The target is a bacterial zinc-ribbon domain-containing protein.

Target sequence: MKLFSCECCAQPLFFENTRCESCHHEVGYLHKQADLTALNPAEAPGKWYPMEPGLEDQVHVYCANHQYDACNWLLGPQEAAEGPYCYACQFNRTIPDLSDPHNLERWRKIEVAKHRLFHALIRLDLPMVSRREDPENGLAFDFLDDAPDGSAPVMTGHDNGLITLAVREADDDQRERMRVEMGEYYRTLLGHFRHEIGHYFWNVLIRDRRRLERCRAVFGDDRQDYQEALKAHYAKPPSENWRETHVSVYAASHPWEDFAETWAHYLHIVSTLETAWLYGIAIAPQTPEAAQYSTPALSGNPYRTLGFDEIMNAWLPLSMAVNSLNRSMGLQDFYPFVLTGAIRQKLAFIHDVIRETQQSRDAQRQDQSERAALTMSEGHAAE

Starting minibinder: MKYFVNFYNKGGKPYALIFQVSDDGSDPVDEVFFPLEDYNLDDIYRMDNDELEELFERFKRENS

A model of the two together, with the target as the first chain:
């Protein structure tokens, strides 16, 4: 997560803040800048001027979900003209009944996790197309409550861009579940989102971009029947050797699950490395035997600049040190996984797909900018 | 006028909220809220602005 600061007083801010605790300015999130900004009141109630450079004269409003304390994202004039919801909230299709205070509290936790996911996806510059624009494969979220009689409970999952999350998953989010023997380690709300969005990006970045053969060479043949693979997986105890090739027991159930689990681990790693880097966290062991577990010099940020080997070389010292610190506090390991050569190959493939996607999108934006400049030049000549 | 639709899960049943905003999309004007008893959620979710306007006006009359 990025280190944020108030433009007015330089106080460190957290992603979910709506107010600076030092100078008491209102604070909101600008998704195009991937940054928090302090706000000055505009003339009308609920309207604001950001302190963000270049936006000081543009009226902004909070997302409509701000009224529920569920969102601190801002809309500029062009965005507000398109509707009342921010970039992240636009992807909501179904939310639970908010007149129930239990559901409101659950949904707030869900939205915090979803917005954290979206911040990382924005920093990675990954393409997201709404299901409103692409009814067949576009991204949308359903946050569903179980029926009162307990019949047919809601199942968390992904289906062609529709991500369903059972709202009861929020009840356990405050208590991290670390059951590495069954692959339950990242069953937090954010972990669920990181996993399910991995299925969406398999469709968008692998299936739809002619990367199927490359993906199959690394993750195996996805054409095997999914329901039969899951049935076979749960019919037997886990392989004794699953840790040699897979990040979790569940990853071994089918190549789609392996991809989504590995995708979630990649996001955990790069988001944690950004936080550590911005706080200046560097591991420098005091024993000569441990000198090889030192933080290397990094060439830039983990979302856009670092190569895969740089990410892995930074991750090992950090995860080992934080695991040890957690043990000193009597806590479970921070990251209890061993990244074998086989698992690193899977992570490297995901890294390469992301960098290729970023390069392609940079090229597209450059072409669009050049065409727009030419159109304005031709329009100017029309008198 | 612009029209938008959101869905709510209430008591395990789907409901639709169709809301009307000004042409610049910034100011809410009115809304209707109804259970999806005779409608498929995906059919409404895919409706364009003209279709949503028609559905909005139907339920506005029924709820007035």
């Amino acid at each position: 997560m990025k280190l944020f600061s108030c433009e007015c007083c330089a106080q460190p801010l957290f992603f979910e803040n709506t107010r600076c605790e030092s100078c008491h300015h209102e604070v909101g999130y600008l998704h195009k800048q991937a940054d928090l900004t302090a706000l000055n009141p505009a003339e009308a109630p609920g309207k604001w001027y950001p302190m963000e450079p270049g936006l000081e004269d543009q009226v902004h409003v909070y997302c409509a979900n701000h009224q529920y304390d569920a969102c601190n994202w801002l809309l500029g004039p062009q965005e507000a003209a398109e509707g009342p919801y921010c970039y992240a909230c636009q992807f909501n299709r179904t939310i639970p009944d908010l007149s129930d205070p239990h559901n409101l509290e659950r949904w707030r936790k869900i939205e915090v996790a979803k917005h954290r996911l979206f911040h990382a996806l924005i920093r990675l510059d990954l393409p997201m197309v709404s299901r409103r624009e692409d009814p067949e494969n576009g991204l949308a979220f359903d946050f569903l409550d179980d029926a009162p009689d307990g019949s047919a409970p809601v199942m968390t999952g992904h289906d062609n861009g529709l991500i369903t999350l059972a709202v009861r998953e929020a009840d356990d989010d405050q208590r991290e579940r670390m059951r590495v023997e069954m692959g339950e380690y990242y069953r937090t709300l954010l972990g669920h989102f990181r996993h399910e969005i991995g299925h969406y990006f398999w469709n968008v970045l692998i299936r739809d971009r002619r990367r199927l053969e490359r993906c199959r060479a690394v993750f195996g043949d996805d054409r095997q029947d999914y329901q039969e693979a899951l049935k076979a997986h749960y019919a037997k105890p886990p392989s004794e050797n699953w840790r040699e090739t897979h990040v979790s027991v569940y990853a071994a159930s089918h190549p789609w699950e392996d991809f989504a689990e590995t995708w979630a681990h990649y996001l955990h790693i790069v988001s944690t490395l950004e936080t550590a880097w911005l706080y200046g966290i560097a591991i420098a062991p005091q024993t000569p035997e441990a000198a090889q577990y030192s933080t290397p010099a990094l060439s830039g940020n983990p979302y856009r600049t670092l190569g895969f080997d740089e990410i892995m070389n930074a991750w090992l010292p950090l995860s080992m040190a934080v695991n040890s610190l957690n043990r000193s506090m009597g806590l479970q390991d921070f990251y209890p996984f061993v990244l074998t050569g086989a698992i690193r190959q899977k992570l490297a493939f995901i890294h390469d797909v992301i960098r290729e996607t970023q390069q392609s999108r940079d090229a597209q934006r450059q072409d669009q900018s050049e065409r727009a400049a030419l159109t304005m030049s031709e329009g100017h000549a029309a008198e | 006028m612009k029209y938008f639709v959101n869905f709510y899960n209430k008591g395990g049943k789907p409901y639709a909220l169709i809301f009307q905003v000004s042409d610049d999309g910034s100011d809410p004007v009115d809304e209707v809220f109804f259970p999806l008893e005779d409608y498929n959620l995906d059919d409404i979710y895919r409706m364009d602005n003209d279709e949503l306007e028609e559905l909005f006006e139907r339920f506005k009359r029924e709820n007035s």

All structures and outcomes here are computed predictions, not experimental measurements.

## Mutant 1: R46H

Problem: R46, in the binder's first helix, rests against target P135. Predicted gain, loss or no change from R46H?

Solution: Gain, making this mutant the running best. H46 keeps the P135 contact and adds target R131. A smaller, mostly neutral ring may suit this arginine-bearing loop better than another positive charge.

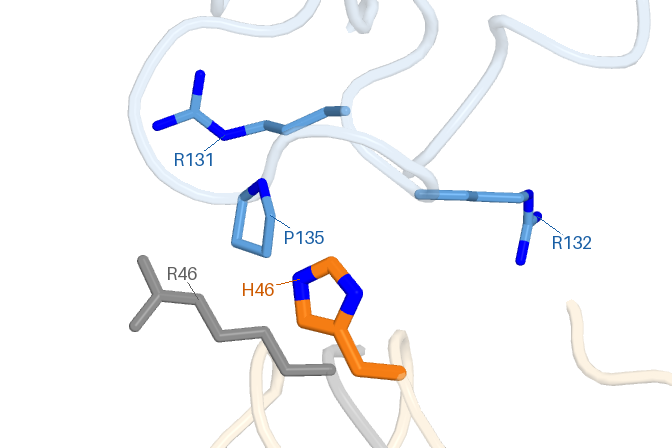
R46H beside target R131, R132 and P135, with the old side chain gray, the new one orange and target residues blue. The close-ups each come from a single predicted structure, whose polar contacts are dashed; a bond that most other predictions lack is treated as absent in the text.

## Mutant 2: N6I

Problem: N6, in the binder's first strand, hydrogen-bonds to target Y85. Is N6I predicted to improve or worsen binding?

Solution: Improve it, so N6I joins the running best. I6 only grazes target Y85, N92, R93 and I95. Elsewhere, binder D27 gains a salt bridge to target K47, and binder F19 loses target P84. The site may prefer a nonpolar side chain.

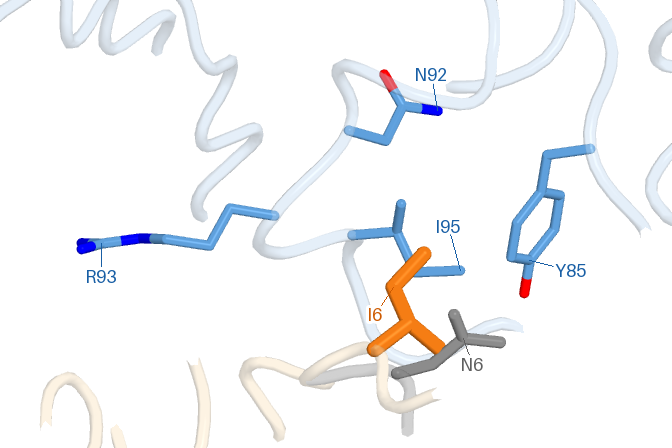
N6I among target Y85, N92, R93 and I95.

## Mutant 3: N9Y

Problem: Binder N9, in the first strand, pairs its backbone with target I95 and D97 and lies against L144. For N9Y, indicate the direction of any predicted change in binding.

Solution: Downward: modelled binding deteriorates, and N9 stays. Y9 keeps the I95 and L144 contacts but loses the backbone hydrogen bond to D97, perhaps because its bulk disturbs the pairing.

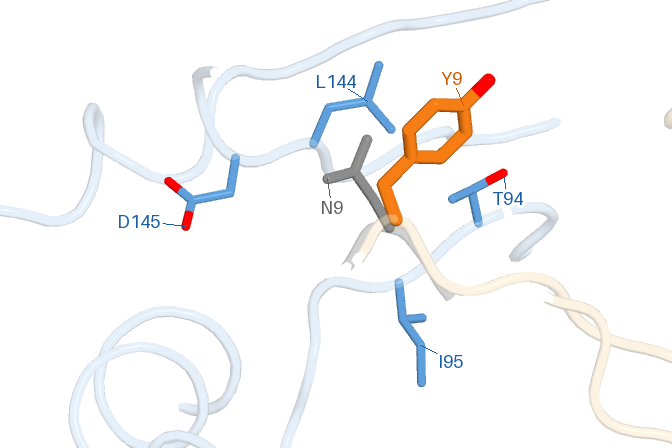
N9Y with target T94, I95, L144 and D145.

## Mutant 4: G11K

Problem: G11, in a binder loop, skims target A147 and P148. Predicted gain, loss or no change from G11K?

Solution: No change, so G11 remains. K11 leans on P148, but this contact apparently adds little.

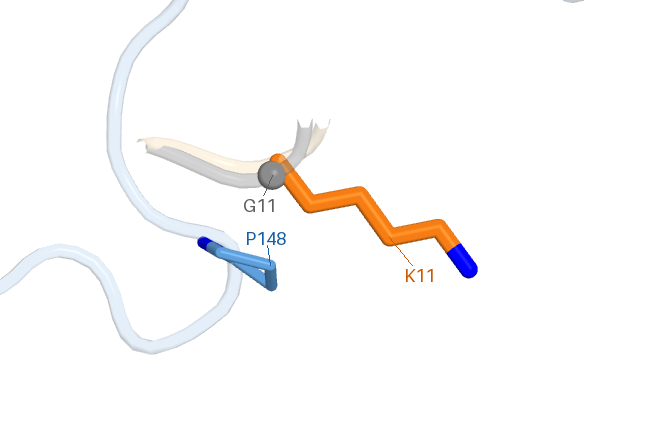
G11K next to target P148.

## Mutant 5: E37D

Problem: Binder loop residue E37 has no lasting target contact. Is E37D expected to improve or worsen binding?

Solution: Neither; it looks neutral and is not kept. D37 also finds no steady partner, which probably explains why shortening the acid matters little.

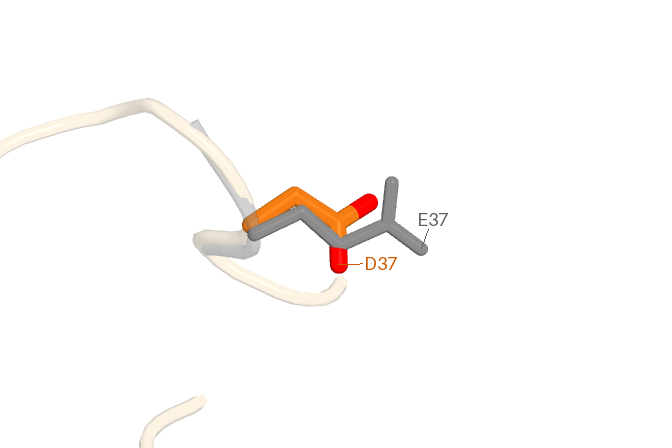
E37D, with no target residue close enough to draw.

## Mutant 6: I6V, Y45Q, H46E

Problem: Binder I6 lightly touches target Y85, N92, R93 and I95. In the binder's first helix, Y45 lies against target R93, R131 and R132, and H46 against R132 and P135. Which way, if any, does predicted binding move with I6V, Y45Q and H46E together?

Solution: Sharply downward, and all three are discarded. The binder cannot be placed reliably on the target, so its new contacts are unknown. Losing two rings beside the arginines may contribute, but no single mutation can be blamed.

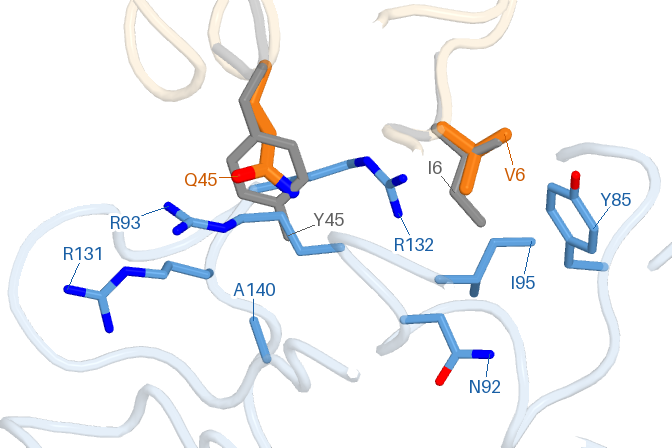
Y45Q and I6V near target Y85, R93, I95, R131 and R132.

## Mutant 7: G11A, D27Q, D42E

Problem: Binder G11 grazes target A147 and P148, while binder D27 (loop) and D42 (first helix) form salt bridges with target K47 and R93, respectively. Predicted gain, loss or no change from combining G11A, D27Q and D42E?

Solution: No change; the running best stands. A11 brushes P148, Q27 loses the K47 bridge, and E42 still pairs with R93. The K47 bridge seems dispensable, though opposing effects could cancel.

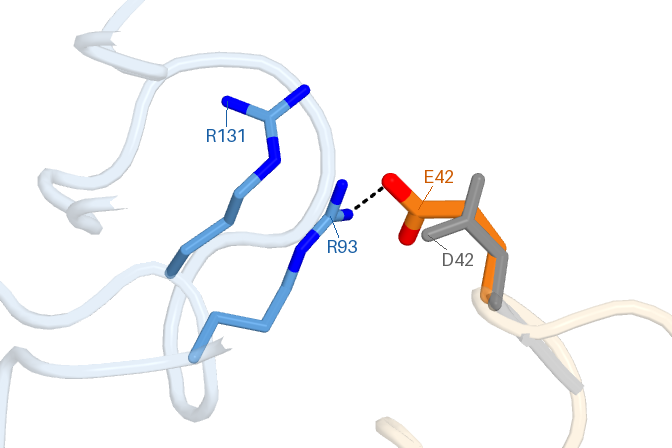
D42E with target R93 and R131.

## Mutant 8: D27E

Problem: Binder D27 pairs with target K47. Is D27E predicted to improve or worsen binding?

Solution: Neither, so D27 stays. E27 makes the same salt bridge, suggesting that the loop accommodates either length of acid.

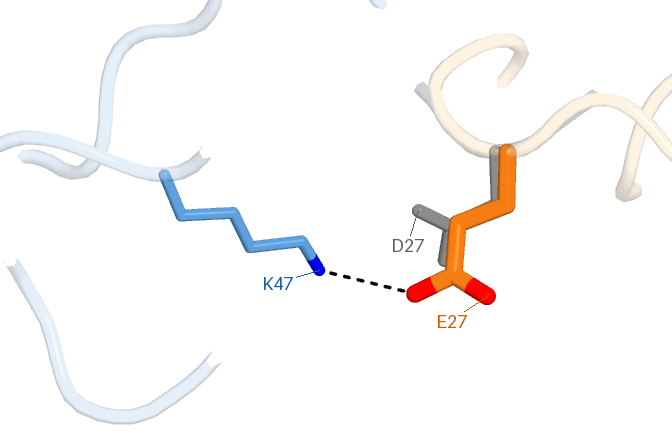
D27E beside target K47.

## Mutant 9: D24A

Problem: Binder loop residue D24 shares a backbone hydrogen bond with target A81. For D24A, indicate the direction of any computed change in binding.

Solution: No directional change, and D24 is retained. A24 lacks the bond and only skims target A80 and A81, so that bond probably contributes little.

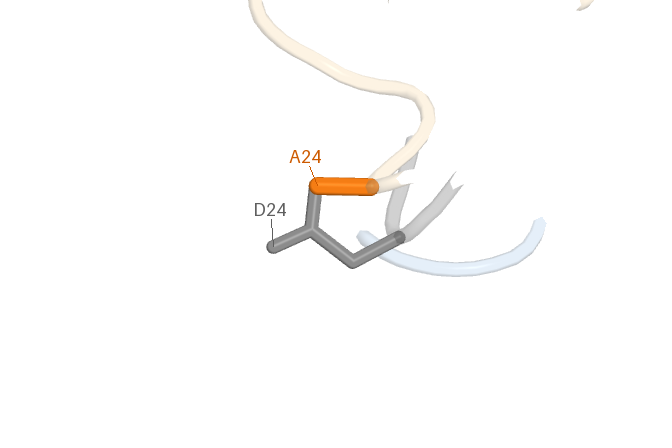
D24A, with no target residue near enough to show.

## Mutant 10: I6H

Problem: Binder I6 brushes target Y85, N92, R93 and I95. Predicted gain, loss or no change from I6H?

Solution: Loss, so I6 stays. H6 settles against Y85. Both histidine and asparagine engage Y85 yet trail isoleucine, suggesting that a nonpolar, strand-favoring residue matters more than that contact.

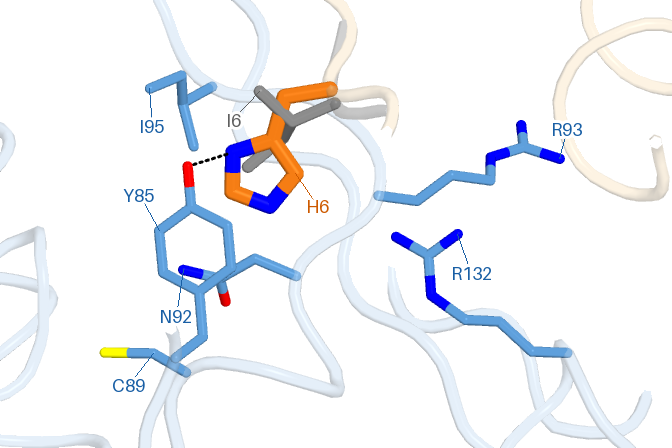
I6H among target Y85, C89, N92, R93, I95 and R132.

## Mutant 11: Y8I, S22L, P28I

Problem: Binder Y8, in the first strand, rests on target I95 and L98; binder loop residues S22 and P28 have no steady target partner. Are Y8I, S22L and P28I together expected to improve or worsen binding?

Solution: Improve it greatly, and all three enter the running best. I8 contacts target I95 and D97, I28 reaches target P84, and L22 makes no lasting contact. Binder D24 loses its bond to target A81, and binder D27 its bridge to target K47. Better strand pairing or new nonpolar packing could explain the gain, but no mutation is tested alone.

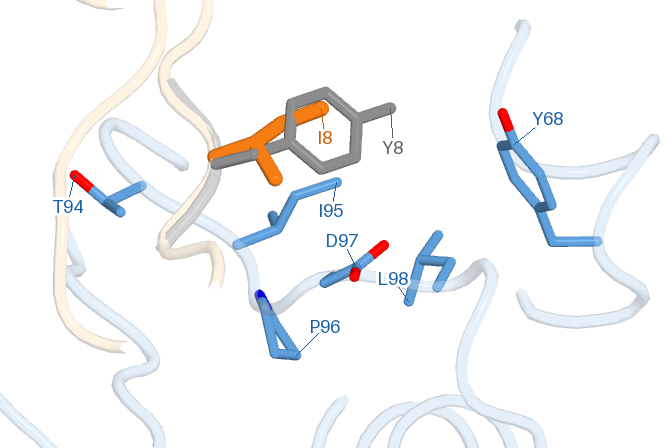
Y8I with target Y68 and T94 through L98.

## Mutant 12: F4W

Problem: Binder F4, in the first strand, sits against target P84. For F4W, indicate the direction of any predicted change in binding.

Solution: No directional change, so F4 remains. W4 spreads across target G83, P84, Y85, Q90 and R132. The contacts do not explain why this wider footprint brings no benefit.

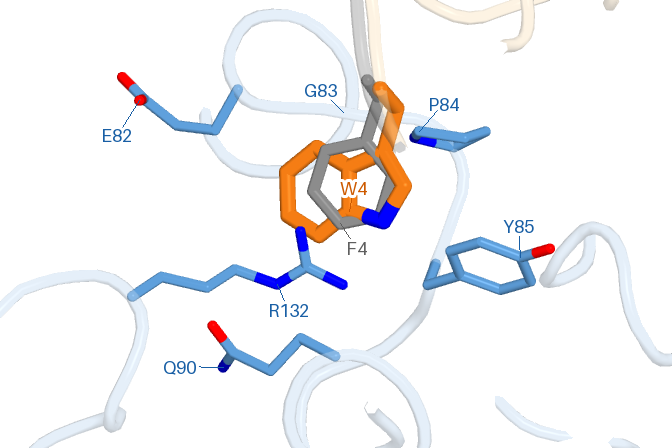
F4W near target G83, P84, Y85, Q90 and R132.

## Mutant 13: D42E

Problem: Binder D42 forms a salt bridge with target R93. Predicted gain, loss or no change from D42E alone?

Solution: No change, and D42 stays. E42 preserves the bridge, as in mutant 7, so either acid appears to serve.

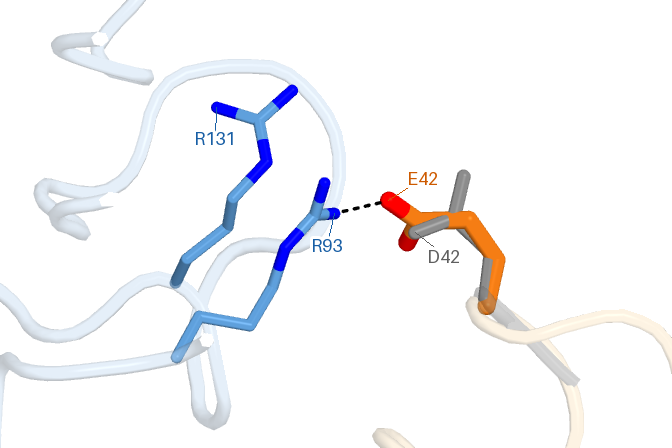
D42E beside target R93 and R131.

## What the predictions favor

The overall best is mutant 11, carrying N6I, Y8I, S22L, P28I and R46H. It has a confidently modelled interface and is predicted to bind far better than the starting design.

Final sequence: MKYFVIFINKGGKPYALIFQVLDDGSDIVDEVFFPLEDYNLDDIYHMDNDELEELFERFKRENS

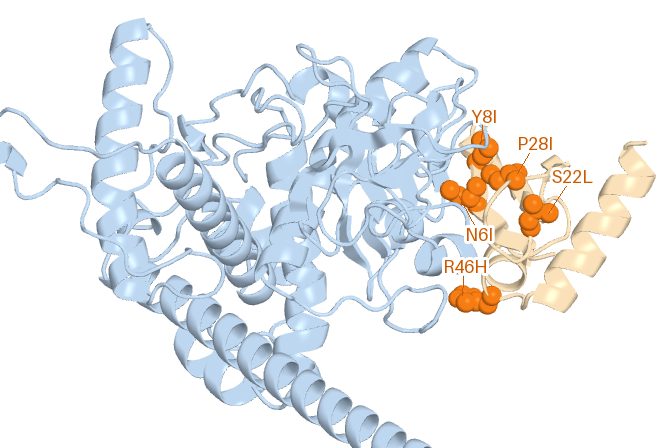
The final complex, with the target pale blue, the binder pale orange and mutated side chains as orange spheres.

The predictions favor a binder strand whose backbone pairs with target R93, I95 and D97 through F7 and N9, while binder V5 hydrogen-bonds to target R132. They prefer isoleucine at binder position 6 and, as a set, the nonpolar I8, L22 and I28. Binder F4 and I28 cover target P84, and binder F19 covers target Y85.

In the binder's helix, the favored arrangement sets L41 and either acid at 42 against target R93, Y45 across target R93, R131 and R132, and histidine rather than arginine at 46.

The predictions disfavor the polar residues tried at binder position 6, tyrosine at 9 and especially the combination of I6V, Y45Q and H46E. Extra contact from larger side chains at 4 or 11 brings no computed advantage.